Designing an antibody Fv against a RelE/ParE family toxin

The target was a type II toxin-antitoxin system toxin of the RelE/ParE family, from Micrococcales. All structures and binding effects described here were computed, and none was measured.

Target sequence: MSALSWREHPAAREEYLDALAWYDDQEAGLGDRLGDDLDNGVDFIREWPDSAPLYRGRQRIPRLRRKGTDVFPYGIIYFVRDDEVIVVAYAHERRRPGYWRKRLKDL

Starting design: VH: EVQLVESGGGLVQPGGSLRLSCAASGFDVDDYLIHWVRQAPGKGLEWVAYIRQDIDVTYYADSVKGRFTISADTSKNTAYLQMNSLRAEDTAVYYCAREASEERGYDARFDYWGQGTLVTVSS VL: DIQMTQSPSSLSASVGDRVTITCRASQSIGNLLAWYQQKPGKAPKLLIYSASTLQSGVPSRFSGSRSGTDFTLTISSLQPEDFATYYCQQSDVYRSITFGQGTKVEIK

The predicted pose of the binder on its target:
């Protein structure tokens, strides 16, 4: 089995759920479709943790990567430590750069 | 004071190339999405491309994919549009625009625009 | 891609008239719609975003509304400075960005 175990920061889980709710409020069913896109992204990361591009912003430690979603304007910010995928954020592309930076202190 | 100033427009033959510049002041190009929007003479607005520098995200309209490349140079606080394989239908005033930043980031809206630069593609 | 159908293409009205311009999206875009005003020889100016939120500095005679995929810009009492072309712009729940074809408002 090649898929790594994974976990996510509690604030990432919270924003995941908030985003699904927001999309459902725009049109019923969009939240489920966003959830599928994000979940597929996490599944890809777990199988291919080194294939996504390195995050190119100012945050360099830990070595962060970003996996863009296929359909929705999101990116999954993560790093790998001790063969575990750690998801820092489910970041909307239009959200302020680096807003998740404080979460790194808890991880 | 936020300003965007386009430059680099001019007359070019079909199949030629041109590079447009969008010089920003009053904000850092790293902190916003920068867009190019064009308007053919007597026609409406057409979105062309955007860049978000910190995550290396670019997105293009179908009409320009493979021919145009958007980029930015943080040290010059400037965005660029490299236009290759130009066609007559690319003739337009090209605007750069800044997308307003949002707490949750759901809608694109362009709060500041440059004055535009004219590109004419003619044999 | 999502298409925005804007109507009418042009209209003439008198100072003081109530003016209504509509955009229809080809599929659901939620509230992700902005309205712009463009005067001849000038760049567009943002009026409304998120379907109904008034941009700072824009007069209160401008308002926006949504019903499903139909969006409306209303000018409650047309002023001489409102002569312009108006565009809607979507930024759908995915990634695409599209403008309507524009509505030219002429003042008699």

H: and L: mark the binder's heavy and light chains, each numbered sequentially rather than by an antibody scheme. Residues without a prefix belong to the target.

The starting design straddled two surfaces. Its heavy chain addressed the charged loop from Glu93 to Pro97: H:Arg52 hydrogen-bonded to the backbone of Glu93 and Arg95, while H:Glu99 and H:Glu103 formed salt bridges with Arg94 and Arg95, respectively. Nearby, CDR-H2 reached Tyr55, Arg56 and Arg66. On the other surface, H:Tyr106 and L:Val93 lay against the helix bearing Trp22 and Tyr23, L:Tyr94 covered Val71 and Phe72, and L:Arg95 paired with Glu93.

Round 1. The predicted effect of H:p.Asp107Asn on binding was neutral. This CDR-H3 residue only grazed Arg94, whether as an acid or an amide, which suggested that its charge contributed little. The starting design was kept.

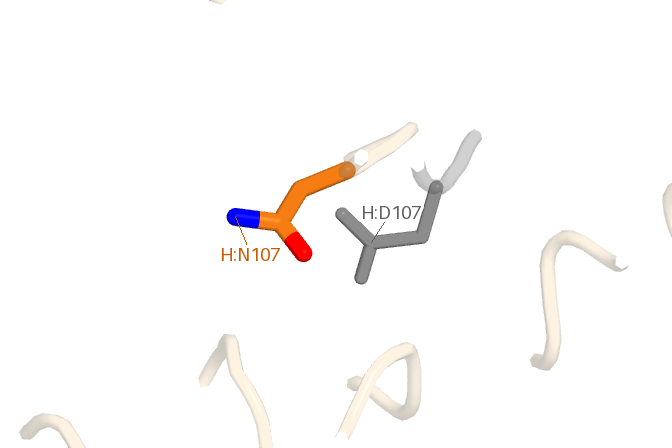
H:p.Asp107Asn, with no target residue near enough to draw; close-ups show old side chains in gray, new ones in orange and target residues in blue. Only one of the repeated predictions is pictured each time, with dashes for its possible hydrogen bonds; only those that persist from model to model count as bonds in the text.

Round 2. Where H:p.Ile55Asp + L:p.Gly30Asn was made, predicted affinity fell sharply. In CDR-H2, H:Ile55 had rested against Tyr55 and Arg66; aspartate exchanged that packing for a salt bridge with Arg66. L:Asn30 stayed peripheral, and the H:Glu103 bridge to Arg95 disappeared. An exposed ion pair may have been poor payment for hydrophobic contact, although neither replacement was tested alone.

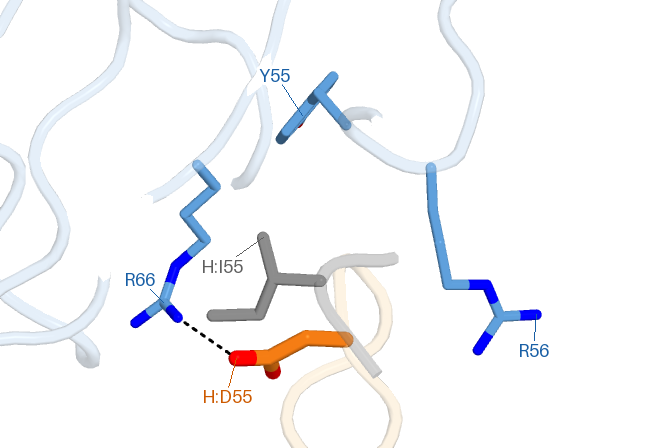
H:p.Ile55Asp beside target Tyr55, Arg56 and Arg66.

Round 3. Here was the takeaway for H:p.Glu103Pro + L:p.Ser91Gln: predicted binding improved. Proline gave up the salt bridge to Arg95 but kept the backbone hydrogen bond, perhaps while stiffening CDR-H3. In CDR-L3, the longer glutamine settled against Arg94, which serine had hardly reached. H:Asp30 also replaced H:Asp56 as the partner of Arg56. Credit could not be divided, and both replacements were carried forward.

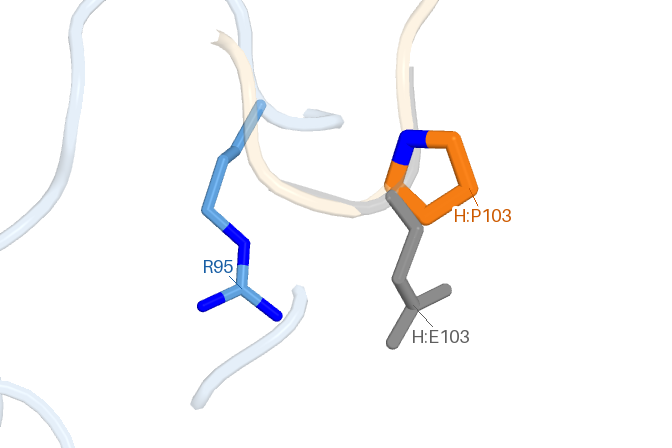
H:p.Glu103Pro beside target Arg95.

Round 4. The computed effect of L:p.Asn31Asp + L:p.Val93Ile + L:p.Tyr94Arg on binding was negative. None of the new residues held a steady contact. L:Val93 had engaged Tyr23 and Leu30, while L:Tyr94 had covered Val71 and Phe72 and hydrogen-bonded to Arg33. Arginine plausibly suited a hydrophobic patch beside another arginine poorly, but its share of the loss was unknown.

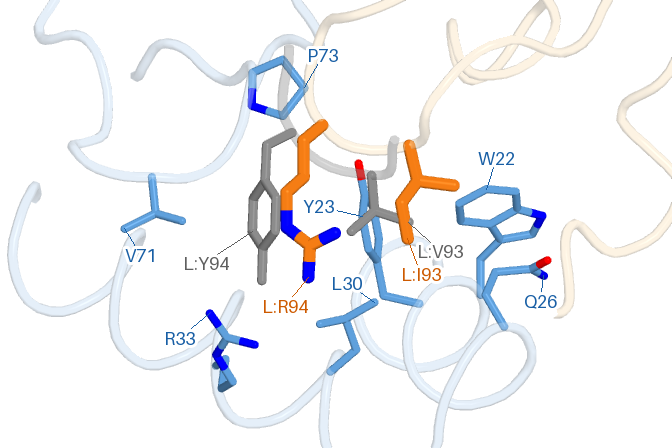
L:p.Val93Ile + L:p.Tyr94Arg among target residues including Tyr23, Leu30, Arg33 and Val71.

Round 5. Where H:p.Arg52Leu + L:p.Tyr94Asn was made, modelled affinity dropped steeply. The binder could no longer be placed reliably, so new contacts could not be read. Leucine lacked the side-chain donors with which H:Arg52 had held the target backbone, and asparagine lacked the ring that had covered Val71 and Phe72. Either loss might have been responsible.

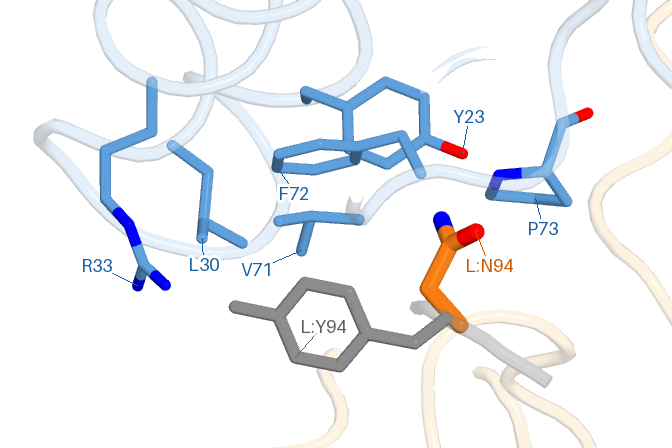
L:p.Tyr94Asn, overlaid on the earlier design's pose, near target Arg33, Val71 and Phe72.

Round 6. The takeaway for H:p.Arg52Leu + H:p.Glu102Asp was that predicted binding deteriorated severely. Again no trustworthy pose emerged. H:Glu102 had merely brushed Arg94 and Arg95, whereas H:Arg52 had bonded to the loop backbone and leaned on Pro97. Suspicion therefore fell on the leucine, which this round shared with the previous one.

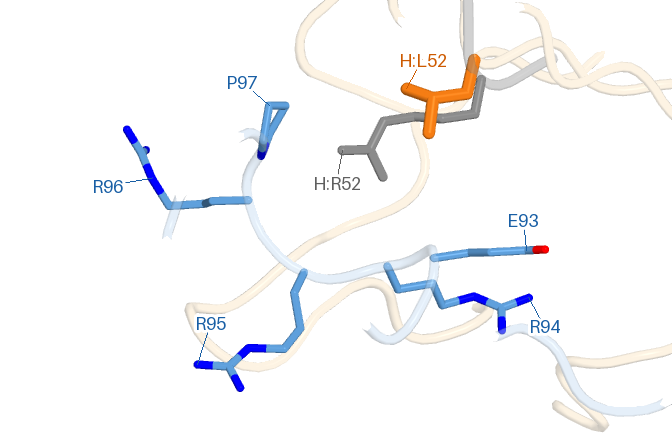
H:p.Arg52Leu, overlaid on the earlier design's pose, beside target Glu93 through Pro97.

Round 7. The predicted effect of H:p.Arg52Tyr on binding was strongly negative. This replacement alone left the binder without a dependable pose. Tyrosine offered bulk and a hydroxyl, but apparently could not stand in for a flexible, charged side chain able to donate hydrogen bonds to both Glu93 and Arg95.

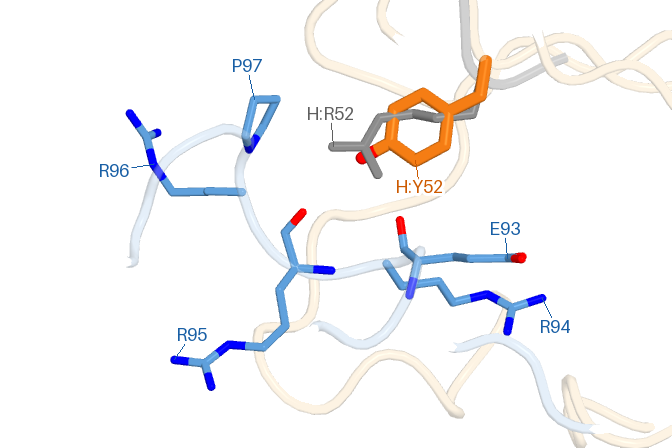
H:p.Arg52Tyr, overlaid on the earlier design's pose, beside target Glu93 through Pro97.

Round 8. Where L:p.Val93Pro was made, computed affinity fell a long way. Proline met Trp22, but valine's backbone hydrogen bond to Tyr23 and its packing with Tyr23 and Leu30 were gone. Nearby, L:Arg95 lost its bond to the Val71 backbone. The proline ring probably forced CDR-L3 into a less suitable shape.

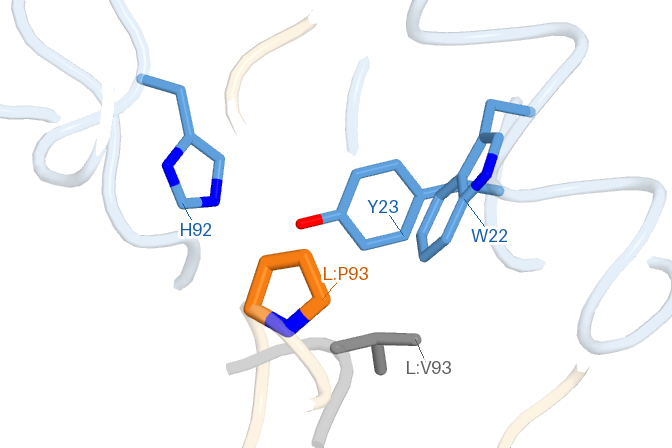
L:p.Val93Pro, with the old binder overlaid on the new pose, near target Trp22, Tyr23 and His92.

Round 9. For H:p.Val57Thr + H:p.Glu99Asp, the takeaway was a large deterioration in predicted binding. Threonine scarcely reached Glu93, against which valine had nestled. At position 99 in CDR-H3, aspartate lost both the packing and the salt bridge with Arg94. The charge was unchanged, so shorter reach was a possible cause, though the threonine may have contributed.

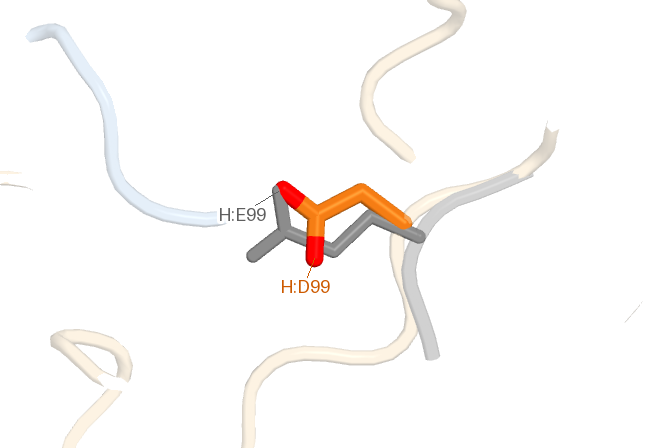
H:p.Glu99Asp, with the old binder overlaid on the new pose and no target residue near enough to draw.

Round 10. The modelled effect of L:p.Tyr94Leu on binding was negative. Leucine kept contact with Phe72 but lost Val71 and could not hydrogen-bond to Arg33. Since this replacement stood alone, it suggested that hydrophobic character was not enough and that the patch preferred tyrosine's broad ring. The round 3 design remained the best design so far.

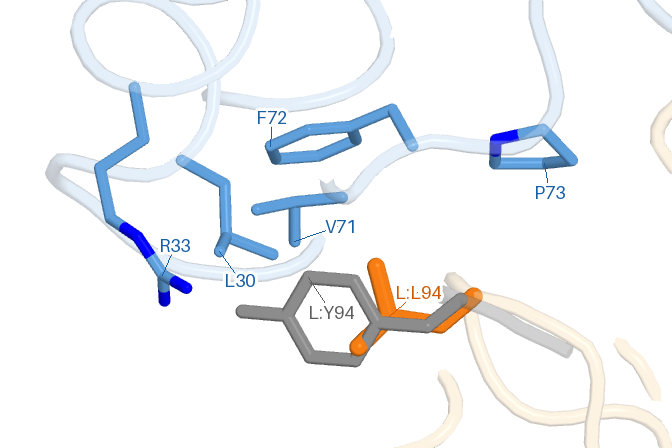
L:p.Tyr94Leu near target Arg33, Val71 and Phe72.

Round 11. Where H:p.Arg52Leu + H:p.Ser101Gly + L:p.Val93Leu was made, predicted affinity plunged. No pose was reliable enough to interpret. H:Ser101 had been marginal, and L:Val93 had fitted against the helix. Every variant lacking H:Arg52 had lost its pose in this way, so little could be learned about the other two replacements.

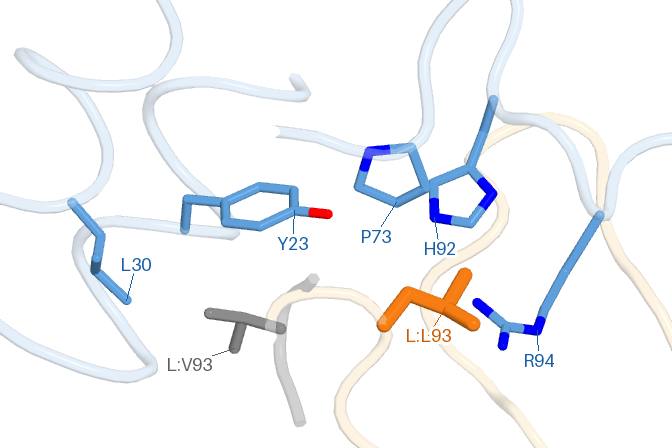
L:p.Val93Leu, overlaid on the earlier design's pose, near target Tyr23, Leu30 and Pro73.

Round 12. Here was the takeaway for H:p.Glu102Asp: predicted binding improved. Like glutamate, aspartate only skimmed Arg94 and Arg95, so its own contacts did not explain the gain. Elsewhere, H:Gly105 gained a backbone hydrogen bond to Arg94 and H:Asp56 took Arg56 back from H:Asp30, hinting at a subtle reseating. The replacement was carried forward, and it strengthened the case against the leucine in round 6.

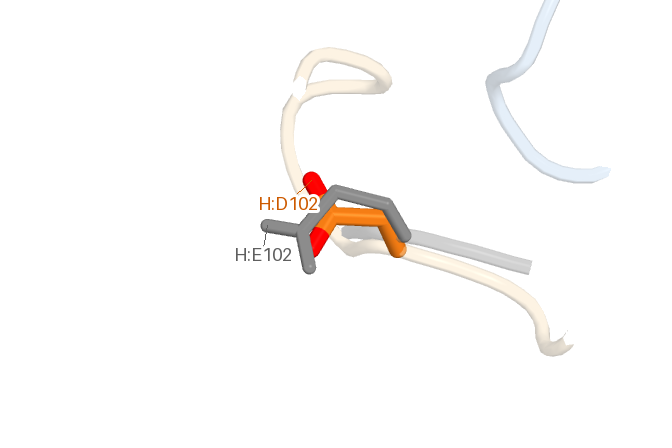
H:p.Glu102Asp, with no target residue near enough to draw.

Round 13. The computed effect of H:p.Glu99Asp on binding was negative. This time aspartate kept both the packing and the salt bridge with Arg94, but CDR-H2 lost contacts with Tyr55, Arg56 and Glu93. Read alongside round 9, this suggested that the shorter acid could reach Arg94 only at some cost to the surrounding fit.

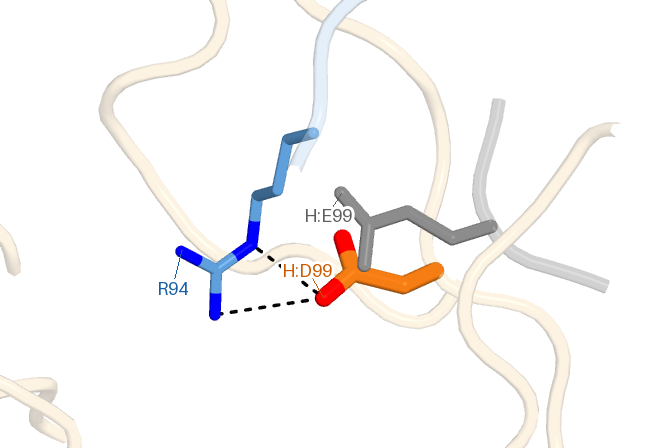
H:p.Glu99Asp beside target Arg94.

Round 14. Where L:p.Val93Met was made, modelled affinity slipped. Methionine preserved valine's contacts, by then with Trp22, Tyr23 and Gln26, and added Leu30. However, H:Tyr106 lost a backbone hydrogen bond to Arg94, and H:Ala108 drew away from the same residue. A longer side chain on the helix may have disturbed the seating of CDR-H3.

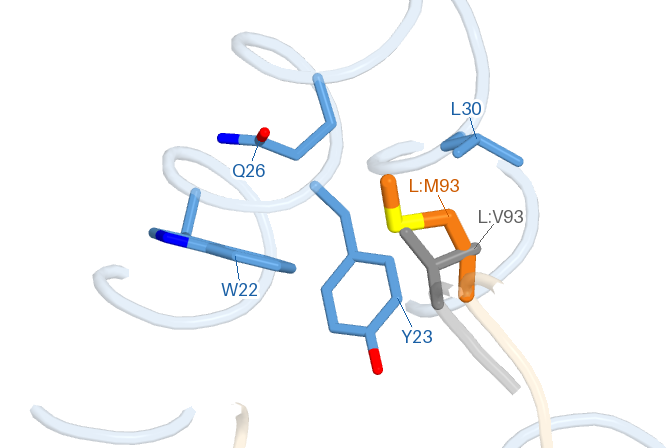
L:p.Val93Met beside target Trp22, Tyr23, Gln26 and Leu30.

Round 15. The takeaway for H:p.Asp31Asn + L:p.Tyr94Ser was that predicted binding deteriorated badly. In CDR-H1, asparagine made firmer contact with Pro97. Serine, however, abandoned Phe72 and only grazed Val71, and CDR-H2 loosened at Tyr55 and Arg56. Given round 10, the missing ring was the likelier cause; a hydroxyl on a small side chain seemed no substitute.

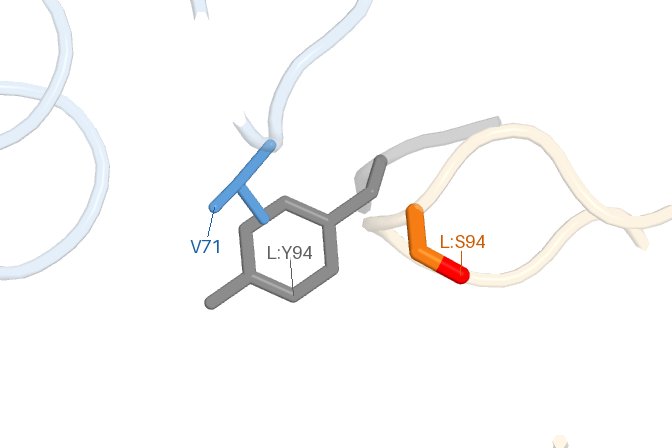
L:p.Tyr94Ser, with the old binder overlaid on the new pose, near target Val71.

Round 16. The predicted effect of H:p.Leu33Val + L:p.Gln91Asp + L:p.Tyr94Thr on binding was strongly negative. H:Val33 still lay against Arg94, and L:Asp91 turned a hydrogen bond with that residue into a salt bridge, although H:Ala108 lost its contact there. Threonine left Val71 and Phe72 largely uncovered. That matched earlier tyrosine losses, but the three effects could not be separated.

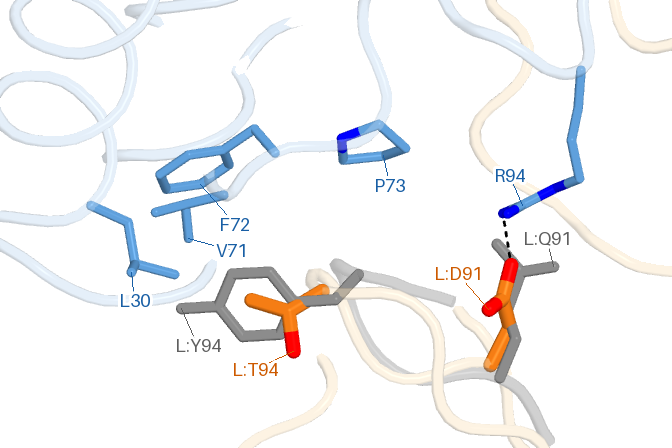
L:p.Gln91Asp + L:p.Tyr94Thr near target Val71, Phe72 and Arg94.

Round 17. Where H:p.Ser101His + H:p.Arg104His + H:p.Asp107Asn was made, predicted affinity climbed. H:His101 lay against Arg96 and hydrogen-bonded to it, whereas serine had hardly reached it. H:His104 stayed peripheral but probably reduced positive charge near an arginine-rich loop. H:Asn107, neutral alone in round 1, brushed Arg94, and H:Asp31 took over the bridge to Arg56. The Arg96 contact was an attractive explanation, though unproven. All three replacements were kept.

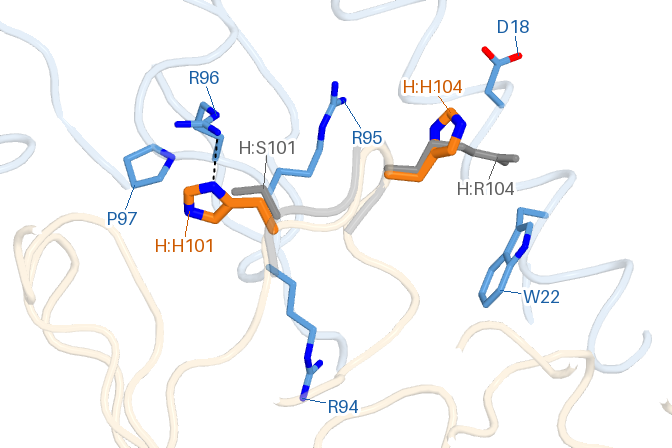
H:p.Ser101His + H:p.Arg104His near target residues including Trp22, Arg95 and Arg96.

The round 17 design was the best overall, with a confidently modelled interface and far better predicted binding than the start. It carried H:p.Ser101His + H:p.Glu102Asp + H:p.Glu103Pro + H:p.Arg104His + H:p.Asp107Asn + L:p.Ser91Gln.

Final design: VH: EVQLVESGGGLVQPGGSLRLSCAASGFDVDDYLIHWVRQAPGKGLEWVAYIRQDIDVTYYADSVKGRFTISADTSKNTAYLQMNSLRAEDTAVYYCAREAHDPHGYNARFDYWGQGTLVTVSS VL: DIQMTQSPSSLSASVGDRVTITCRASQSIGNLLAWYQQKPGKAPKLLIYSASTLQSGVPSRFSGSRSGTDFTLTISSLQPEDFATYYCQQQDVYRSITFGQGTKVEIK

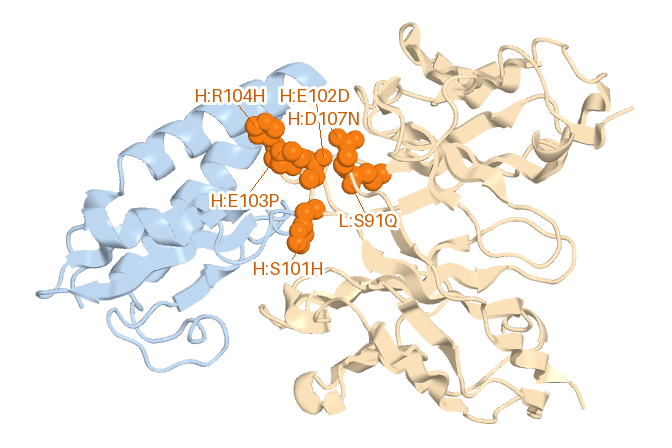
The whole final complex, with the target pale blue, the binder pale orange and side chains that differ from the start as orange spheres.

At the loop from Glu93 to Pro97, the predictions favored arginine at H:52 to hold the backbone and a full-length glutamate at H:99 to pair with Arg94, with H:Leu33, H:Ala108 and L:Gln91 alongside. The loop's edge offered room for improvement: aspartate was favored at H:102, while histidine at H:101 and proline at H:103 were supported only in combination with other replacements.

On the neighboring surface, the predictions favored a compact valine at L:93 against Tyr23 and Leu30, and tyrosine's aromatic ring at L:94 over Val71 and Phe72. H:Tyr106 against Trp22 and L:Arg95 against Glu93 also carried the modelled interface, although neither was varied.

The predictions argued against removing H:Arg52, shortening H:Glu99, placing proline or a longer side chain at L:93, and giving up L:Tyr94. Nor did they reward acids simply for facing this basic target: the variants that introduced salt bridges at H:55 and L:91 also lost packing, and both were predicted to bind far less well.